An arginine sits near the end of a helix in this chorismate mutase from the Nitrospinae/Tectomicrobia group, flanked by leucines, just before the chain turns into a loop. That helix and loop form most of the site for an antibody Fv, whose mutants we compare here. Every structure and outcome below comes from computation, with nothing measured in an experiment.

The target: MTDGLAALRRRIEECDAEIVRWVNARLKVCQEVGRVKNERGMAVRAPEREREVIAKALRLSQGPCSPEVLEKLFRLLIDAAIALEEGEQPPRRGKRA

The starting Fv: VH: QVQLVQSGAEVKKPGSSVKVSCKASGGTIINYPVSWVRQAPGQGLEYLGWIYPKLDVPKYNEKFKGRVTITADKSTSTAYMELSSLRSEDTAVYYCARDQIIGGNVGNAMGYWGQGTMVTVSS VL: DVVMTQSPLSLPVTLGQPASISCRSSQSVDAPFGLNLFYWFQQRPGQSPRRLIYKISNRDSGVPDRFSGSGSGTDFTLKISRVEAEDVGVYYCMQLTADIDTFGQGTKLEIK

Here is the predicted structure of the unmutated complex.
Amino acid sequence: MTDGLAALRRRIEECDAEIVRWVNARLKVCQEVGRVKNERGMAVRAPEREREVIAKALRLSQGPCSPEVLEKLFRLLIDAAIALEEGEQPPRRGKRA
Amino acid sequence: QVQLVQSGAEVKKPGSSVKVSCKASGGTIINYPVSWVRQAPGQGLEYLGWIYPKLDVPKYNEKFKGRVTITADKSTSTAYMELSSLRSEDTAVYYCARDQIIGGNVGNAMGYWGQGTMVTVSS
Amino acid sequence: DVVMTQSPLSLPVTLGQPASISCRSSQSVDAPFGLNLFYWFQQRPGQSPRRLIYKISNRDSGVPDRFSGSGSGTDFTLKISRVEAEDVGVYYCMQLTADIDTFGQGTKLEIK
């Protein structure tokens, strides 16, 4: 019976859709954070806060994802968020434009 | 089998500090949250805070207003809890607990507990 | 701040009779993907606490099947179908949060 494997693959695809949805939702909030940081003259990078985000995610994880994999995933999300927050900063002086 | 072994009982005067150690044997604490919990005589469990040693990131119960410091030494697989400005109300047994990852058991929080360290604060 | 409220705080029980302990959280423990960060601990006299139930209803290794956990949202229950002498002790509920964990006040189970 092939329907058992197909059903499992469908469940995976549903998880994938949720992952995409929540990654983008998180990044949209990060864009808003970037605007607030710009309004207040705050730095985009916050290394201590970045480590806290990862530590909290690791605390909440109940497996089967390894701590190493989860840490790498959240580092990618943090780097993507930083890029969006930096895009909310007005250029002070264009070096090429 | 992981065992958490804590340092011995201490008697302290008010206003001083105490530092309790928690060492893993048969395993490690580096990749797991380690929590600190206390229990005053005849009373319930009270959460102090936790640390994730790999990232050196502690979190604290705000009740202690910066009196608690939680650290870890990765080279010795030892966690530490220091409580300063001691008061008689801080008399308690202090426990460390490590999160657990075991094949047939998917729950993580506080699966291994130390034996406890009695701290008595008296003048 | 999450507050965990246990009921009753003292539970005298006749051997062989059922026991039930309630725990109410001031904030829901439900998560969209079944994180279910709710636990029960047992502390026998003179011993360290031990985890009894993880993720609301899962028994830890070595925990007898007379123990069961249930609940959702803010209301949770630990049941012992037939109390035995070794069950004497204090039972604590706990909710894990992203910042700190919060324990209930404890329920002292005693044999009448």
């Amino acid at each position: 019976m092939t329907d058992g494997l197909a059903a499992l693959r469908r469940r995976i695809e549903e998880c994938d859709a949720e992952i995409v949805r929540w990654v983008n939702a998180r990044l949209k909030v990060c864009q808003e954070v970037g605007r607030v940081k710009n309004e207040r003259g705050m730095a985009v990078r916050a290394p201590e806060r970045e480590r806290e985000v990862i530590a909290k995610a690791l605390r909440l994880s109940q497996g089967p994802c390894s701590p190493e994999v989860l840490e790498k995933l959240f580092r990618l999300l943090i780097d993507a968020a930083i890029a969006l927050e930096e895009g909310e900063q007005p250029p002070r002086r264009g070096k090429r434009a | 089998q992981v065992q958490l072994v804590q340092s011995g009982a201490e008697v302290k005067k008010p206003g001083s500090s105490v530092k309790v150690s928690c060492k893993a044997s048969g395993g490690t604490i580096i990749n797991y949250p380690v929590s600190w919990v206390r229990q005053a005589p005849g009373q319930g469990l009270e959460y102090l805070g936790w640390i994730y040693p790999k990232l050196d990131v502690p979190k604290y119960n705000e009740k202690f207003k910066g009196r608690v410091t939680i650290t870890a030494d990765k080279s010795t697989s030892t966690a530490y809890m220091e409580l300063s400005s001691l008061r008689s109300e801080d008399t308690a047994v202090y426990y460390c607990a490590r999160d657990q990852i075991i094949g047939g058991n998917v729950g993580n929080a506080m699966g291994y507990w130390g034996q406890g360290t009695m701290v008595t604060v008296s003048s | 701040d999450v507050v965990m409220t246990q009921s009753p705080l003292s539970l005298p029980v006749t051997l062989g009779q059922p026991a039930s302990i309630s725990c109410r959280s001031s904030q829901s423990v439900d998560a969209p993907f079944g994180l279910n960060l709710f636990y029960w601990f047992q502390q026998r006299p003179g011993q360290s606490p031990r985890r009894l139930i993880y993720k609301i209803s899962n028994r830890d290794s070595g925990v007898p099947d007379r123990f069961s956990g249930s609940g959702s949202g803010t209301d949770f229950t630990l049941k012992i179908s037939r109390v035995e002498a070794e069950d004497v002790g204090v039972y604590y509920c706990m909710q894990l949060t992203a910042d700190i964990d919060t324990f209930g006040q404890g329920t002292k189970l005693e044999i009448k």

Antibody residues carry H: for the heavy chain or L: for the light, and are numbered sequentially along each chain. Target residues, such as that arginine, Arg59, have no prefix. Each mutant is made from and compared with the parent, the best design so far.

L:Tyr39Arg, in CDR-L1, ranks about level with the starting design. Neither can be placed reliably on the target, so there are no contacts to interpret, and the tyrosine stays.

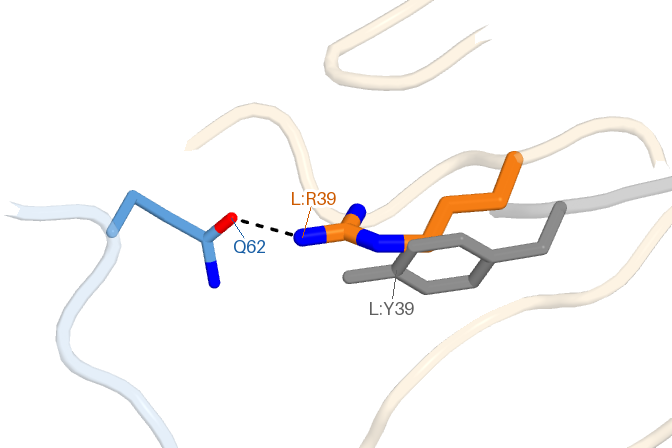
L:Tyr39Arg, with the old side chain in gray, the new one in orange and the target's Gln62 in blue. In every panel, a dashed line is a polar contact in that particular model; only those that persist from model to model count as bonds in the text.

H:Asn108Asp, in CDR-H3, ranks lower and is dropped. It adds a negative charge with little change of shape, but the binding mode is still uncertain and offers no explanation.

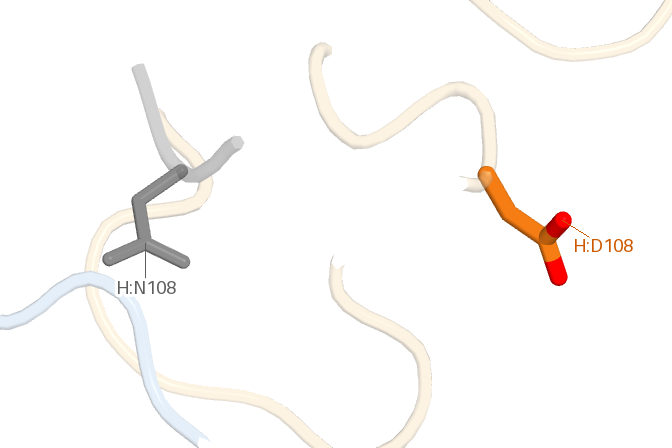
H:Asn108Asp, with the old binder laid onto the new pose and no target residue near enough to draw.

H:Asn105Gly, in the same loop, is predicted to improve binding. The Fv now takes up a well-defined position, with the glycine just brushing Gly63 and Cys65. So light a touch suggests that the benefit lies in removing a side chain or freeing the backbone, letting CDR-H3 settle against the target's loop. This mutant becomes the parent.

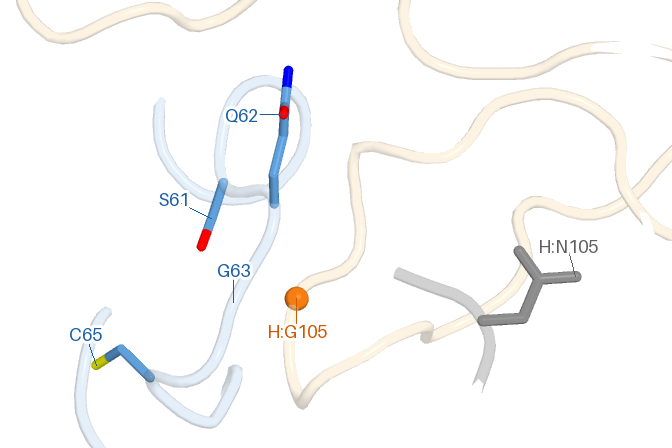
H:Asn105Gly beside Ser61, Gln62, Gly63 and Cys65, with the old binder laid onto the new pose.

L:Leu96Arg, in CDR-L3, is predicted to stabilize the complex. The leucine rests against Arg59, and the arginine keeps that contact while adding a hydrogen bond to the Arg59 backbone. Nearby, L:Leu37 meets Leu60, L:Tyr39 hydrogen-bonds to Gln62, and the backbone of L:Ala98 bonds to Arg59. These gains apparently outweigh the cost of bringing positive charges together, and the replacement is kept.

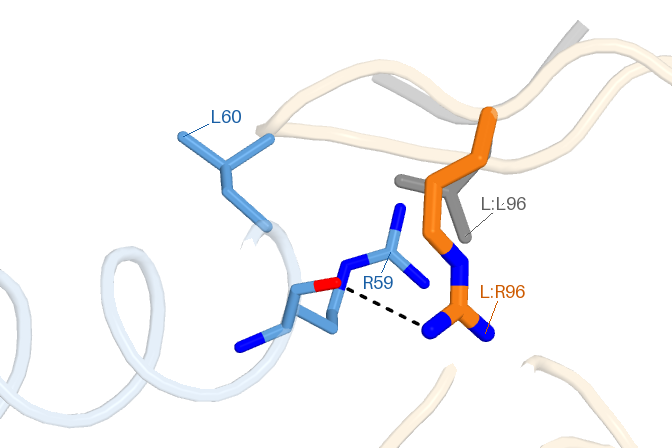
L:Leu96Arg with the target's Arg59 and Leu60.

H:Val57Glu in CDR-H2, together with L:Lys55Tyr in CDR-L2, is predicted to impair binding. The valine lies against Arg51, Glu52 and Ala55. The glutamate forms a salt bridge with Arg51, but also approaches the negative Glu48. The new tyrosine touches Gln62 as the lysine does, while L:Tyr39 loses its hydrogen bond there. Either replacement could be responsible, and neither is kept.

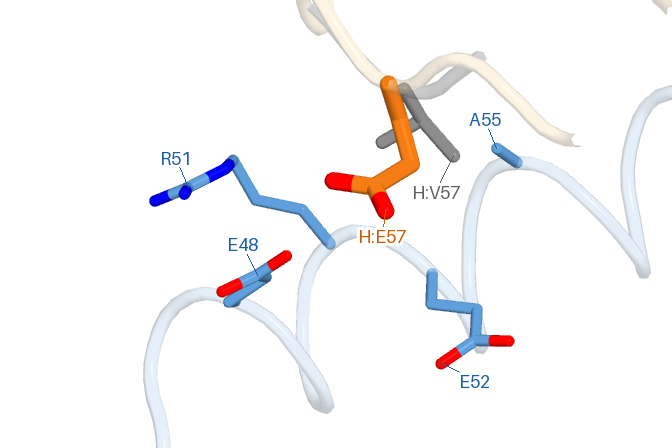
H:Val57Glu among Glu48, Arg51, Glu52 and Ala55.

The CDR-H2 mutant H:Trp50Asn is predicted to bind worse. Tryptophan's broad ring spans Ala55, Lys56 and Arg59, whereas asparagine reaches only Arg59. A new hydrogen bond from H:Asn108 to the Ser61 backbone seems too little to repay the lost cover on the helix, and the tryptophan stays.

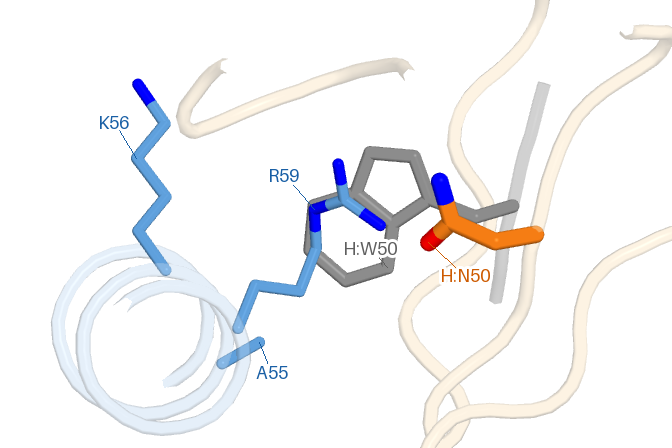
H:Trp50Asn facing Ala55, Lys56 and Arg59.

Combining H:Trp50Ile with L:Asp99Gln in CDR-L3 gives a mutant that ranks far lower and is discarded. It no longer has a dependable position on the target. The replacements remove both the ring that covers the helix and the charge that pairs with Lys56, and their shares of the damage cannot be separated.

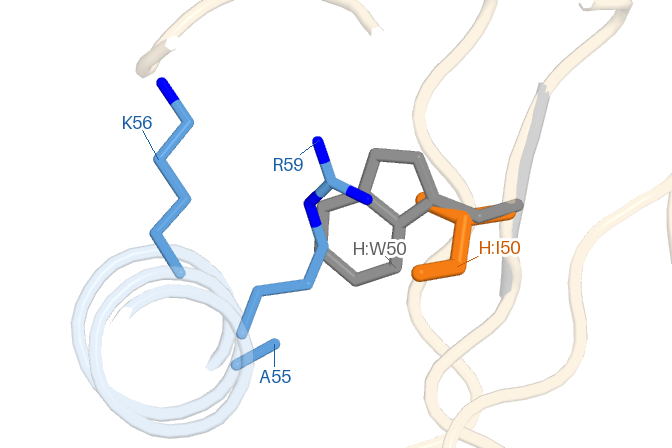
H:Trp50Ile with Ala55, Lys56 and Arg59, the mutant laid onto the parent's pose.

L:Ala98Val, in CDR-L3, leaves predicted binding about unchanged. This position gives up its backbone hydrogen bond to Arg59 and gains a nonpolar contact with Leu60, while CDR-H3 picks up contacts with Leu58 and Gln62. The trade looks even, and the parent stands.

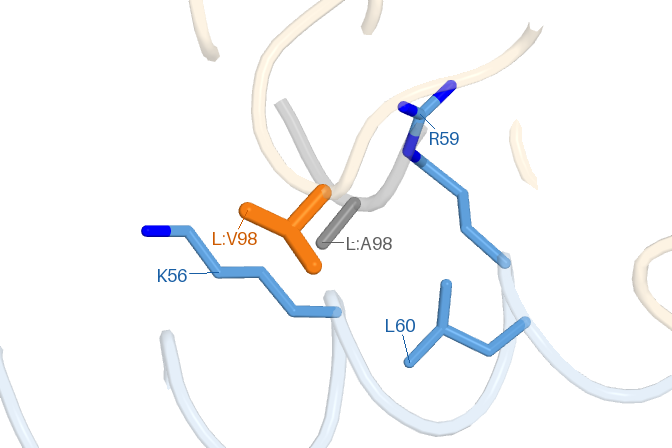
L:Ala98Val near Lys56, Arg59 and Leu60.

L:Phe33Trp, in CDR-L1, ranks much like the parent and is not adopted. The phenylalanine leans on Trp22, outside the main site, while the larger ring finds no lasting partner. That outlying contact probably contributes little.

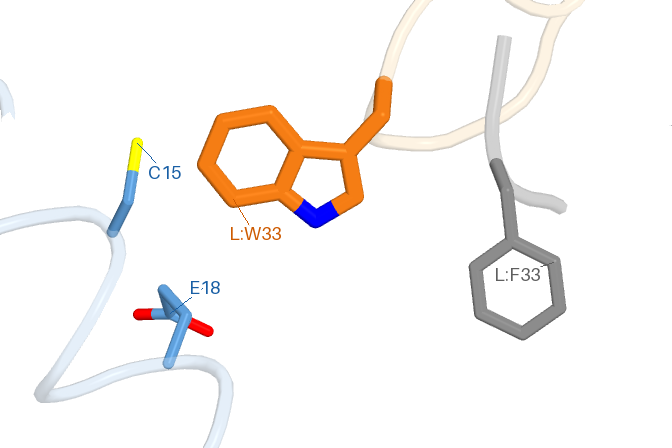
L:Phe33Trp with Cys15 and Glu18, the old binder laid onto the new pose.

With H:Gly103Asn in CDR-H3, the Fv is predicted to bind better. Glycine makes no consistent contact, but asparagine reaches Pro64 in the target's loop. Elsewhere, H:Val106 gains contact with Leu58, H:Leu55 with Ala55, and H:Lys59 with Glu52, suggesting a closer fit across the heavy chain. This is the new parent.

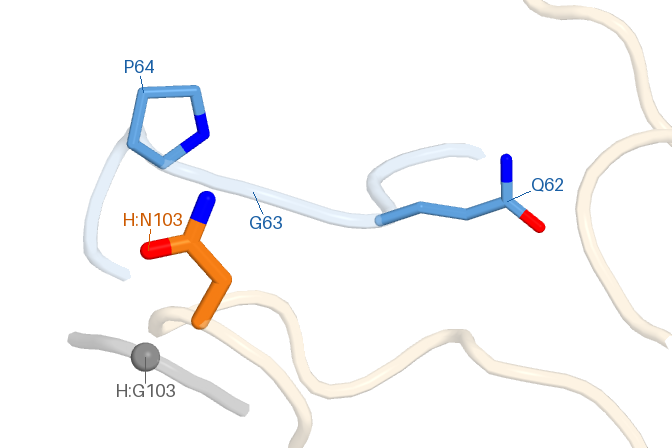
H:Gly103Asn beside Gln62, Gly63 and Pro64.

H:Asn103Leu, at the same position, is predicted to destabilize the complex. Leucine fails to hold Pro64, H:Val106 comes away from Leu58 and Pro67, and the backbone hydrogen bond between H:Gly107 and Ser61 disappears. Since leucine and asparagine are similar in size, polarity or shape may matter more here than bulk. The asparagine remains.

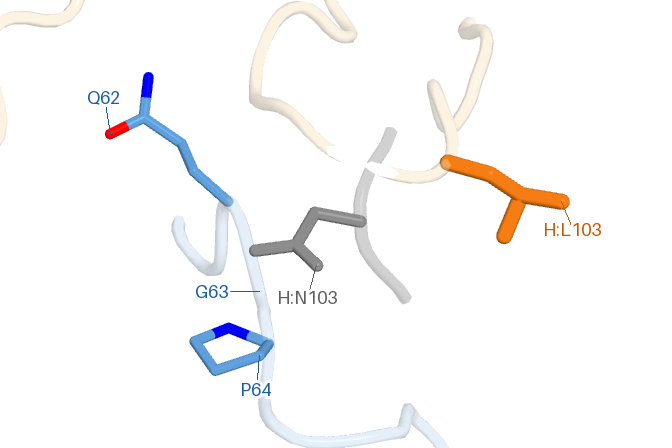
H:Asn103Leu beside Gln62, Gly63 and Pro64.

Next door, H:Gly104Tyr ranks lower and is set aside. The glycine skims the stretch from Gly63 to Pro67, and the much larger tyrosine only grazes the same stretch, minus Gly63. The contacts explain little, though the turn may need glycine's flexibility.

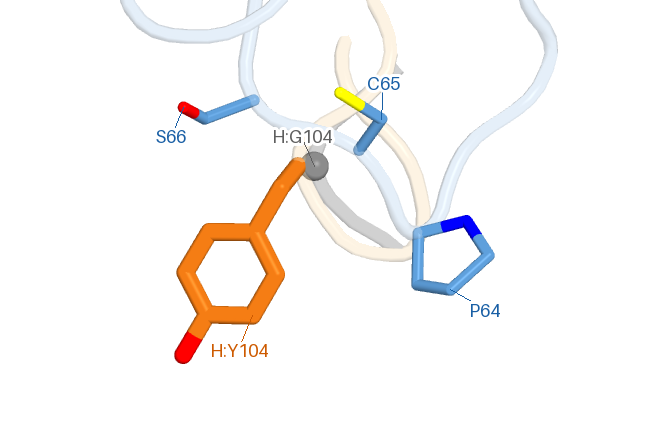
H:Gly104Tyr with Pro64, Cys65 and Ser66.

H:Leu55Phe in CDR-H2, paired with L:Phe33Val in CDR-L1, is predicted to improve binding. The new phenylalanine keeps the leucine's backbone hydrogen bond to Arg51 and its contacts with Ile54 and Ala55, and extends to Leu58 and Glu71. Neither residue at L:33 holds on to the target. The backbone of L:Asn36 gains a hydrogen bond to Gln62, while those of L:Ala98 and L:Ile100 lose theirs to Arg59. The ring's wider reach is a plausible cause, but neither replacement is tested alone. Both pass into the parent.

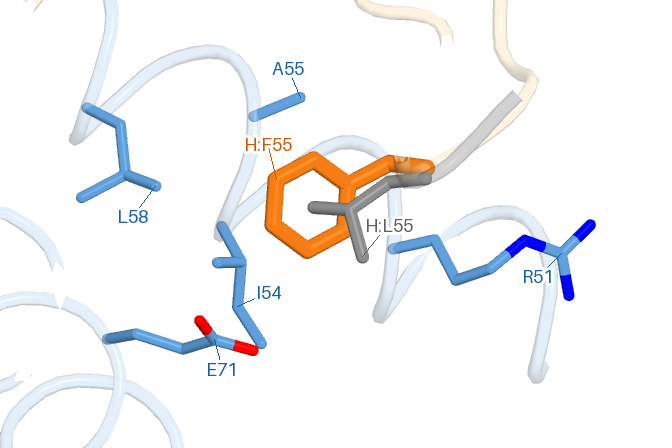
H:Leu55Phe among Arg51, Ile54, Ala55, Leu58 and Glu71.

A mutant carrying H:Lys54Arg in CDR-H2 and L:Asp101Gly in CDR-L3 is predicted to bind far worse. Arginine preserves the lysine's salt bridge with Glu71, but glycine cannot replace the aspartate's bridge with Arg59. H:Trp50 also slips off Ala55, and CDR-L1 loses its backbone bonds to Gln62. Losing the acid is the likelier cause, although the pairing leaves that unproven. Both replacements are dropped.

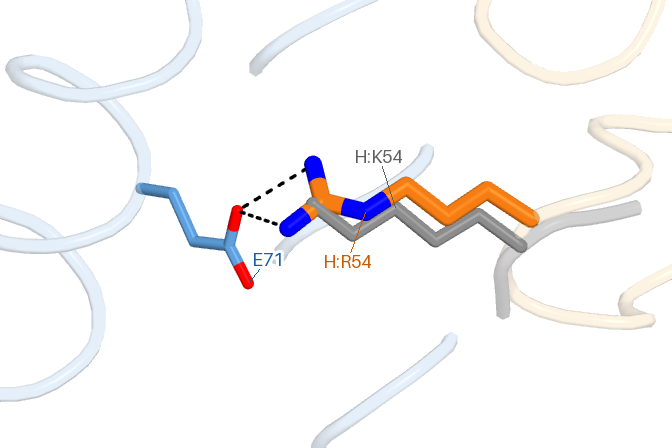
H:Lys54Arg with the target's Glu71.

H:Ile102Thr, in CDR-H3, makes no clear difference to the ranking. Isoleucine only grazes Gln62, and threonine does the same to Gln62 and Gly63. The backbone bonds from L:Leu35 and L:Asn36 to Gln62 vanish at no evident cost, and the parent is retained.

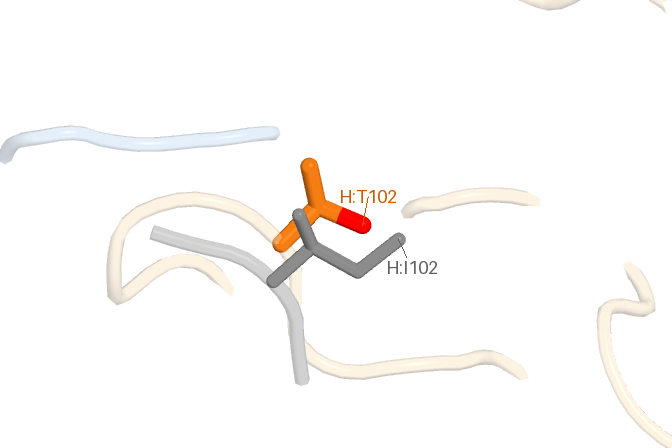
H:Ile102Thr, with no target residue near enough to draw.

L:Tyr39Leu is predicted to bind about as well as the parent, which keeps its tyrosine. Leucine has no hydroxyl to bond with Gln62, and L:Asn36 loses its bond to that residue too. These hydrogen bonds appear dispensable, perhaps because water can take their place.

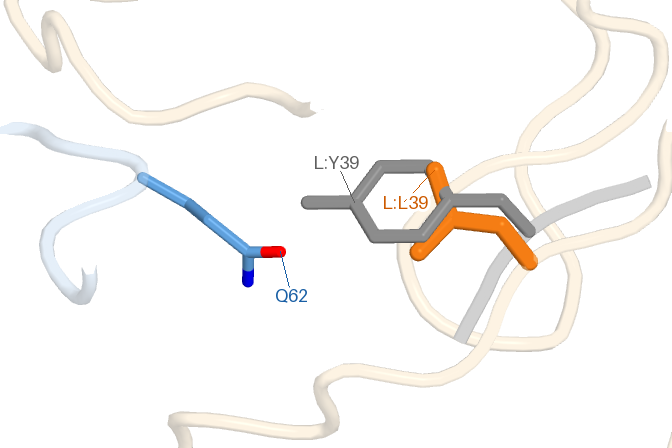
L:Tyr39Leu with the target's Gln62.

H:Tyr52Pro, in CDR-H2, is predicted to destabilize the complex severely and is rejected. Tyrosine lies across Ala55 and Leu58, whereas proline scarcely reaches Ala55. Despite some new contacts elsewhere, H:Phe55 loses its bond to Arg51, H:Pro33 leaves Arg59, and L:Leu35 releases Gln62. Proline probably distorts the loop as well as removing an aromatic surface.

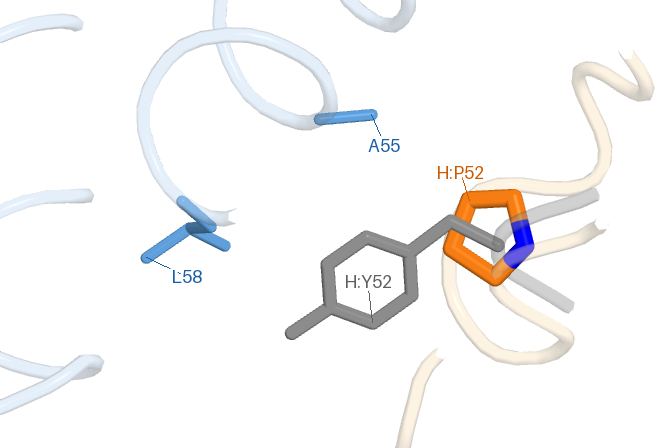
H:Tyr52Pro facing Ala55 and Leu58.

The best design overall carries H:Leu55Phe, H:Gly103Asn, H:Asn105Gly, L:Phe33Val and L:Leu96Arg. It ranks far higher than the start and has a confidently modelled interface.

Its sequence: VH: QVQLVQSGAEVKKPGSSVKVSCKASGGTIINYPVSWVRQAPGQGLEYLGWIYPKFDVPKYNEKFKGRVTITADKSTSTAYMELSSLRSEDTAVYYCARDQIINGGVGNAMGYWGQGTMVTVSS VL: DVVMTQSPLSLPVTLGQPASISCRSSQSVDAPVGLNLFYWFQQRPGQSPRRLIYKISNRDSGVPDRFSGSGSGTDFTLKISRVEAEDVGVYYCMQRTADIDTFGQGTKLEIK

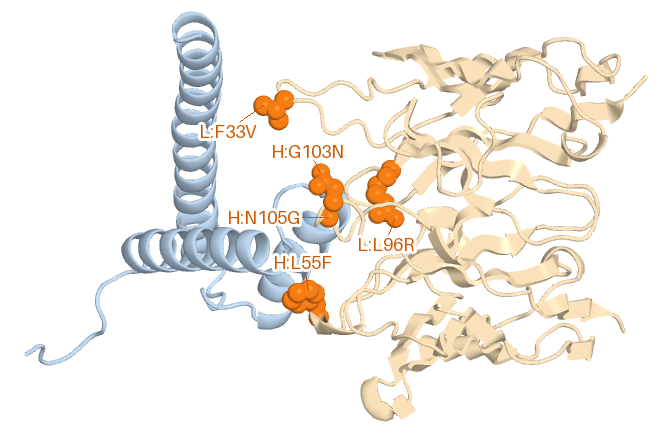
The whole final complex, with the target pale blue, the binder pale orange and the side chains that differ from the start as orange spheres.

Against this target, the predictions favor aromatic cover on the helix from Ile54 to Arg59, supplied by H:Trp50, H:Tyr52 and H:Phe55. Around that patch, the best design pairs opposite charges: L:Asp99 with Lys56, L:Asp101 with Arg59, H:Lys54 with Glu71, and H:Lys59 with Glu52. Arginine is favored over leucine at L:96, where it reaches the Arg59 backbone. Along the target's loop, the preference is for a compact CDR-H3, with H:Asn103 against Pro64 and glycines at H:104 and H:105.

Positions L:33, L:39, L:98 and H:102 tolerate the replacements tried. The changes to avoid, on these predictions, are removing the rings at H:50 or H:52, putting leucine at H:103, and adding bulk at H:104 or H:105. Removing the CDR-L3 aspartates or placing an acid near Glu48 also looks unfavorable, though that evidence comes only from paired replacements.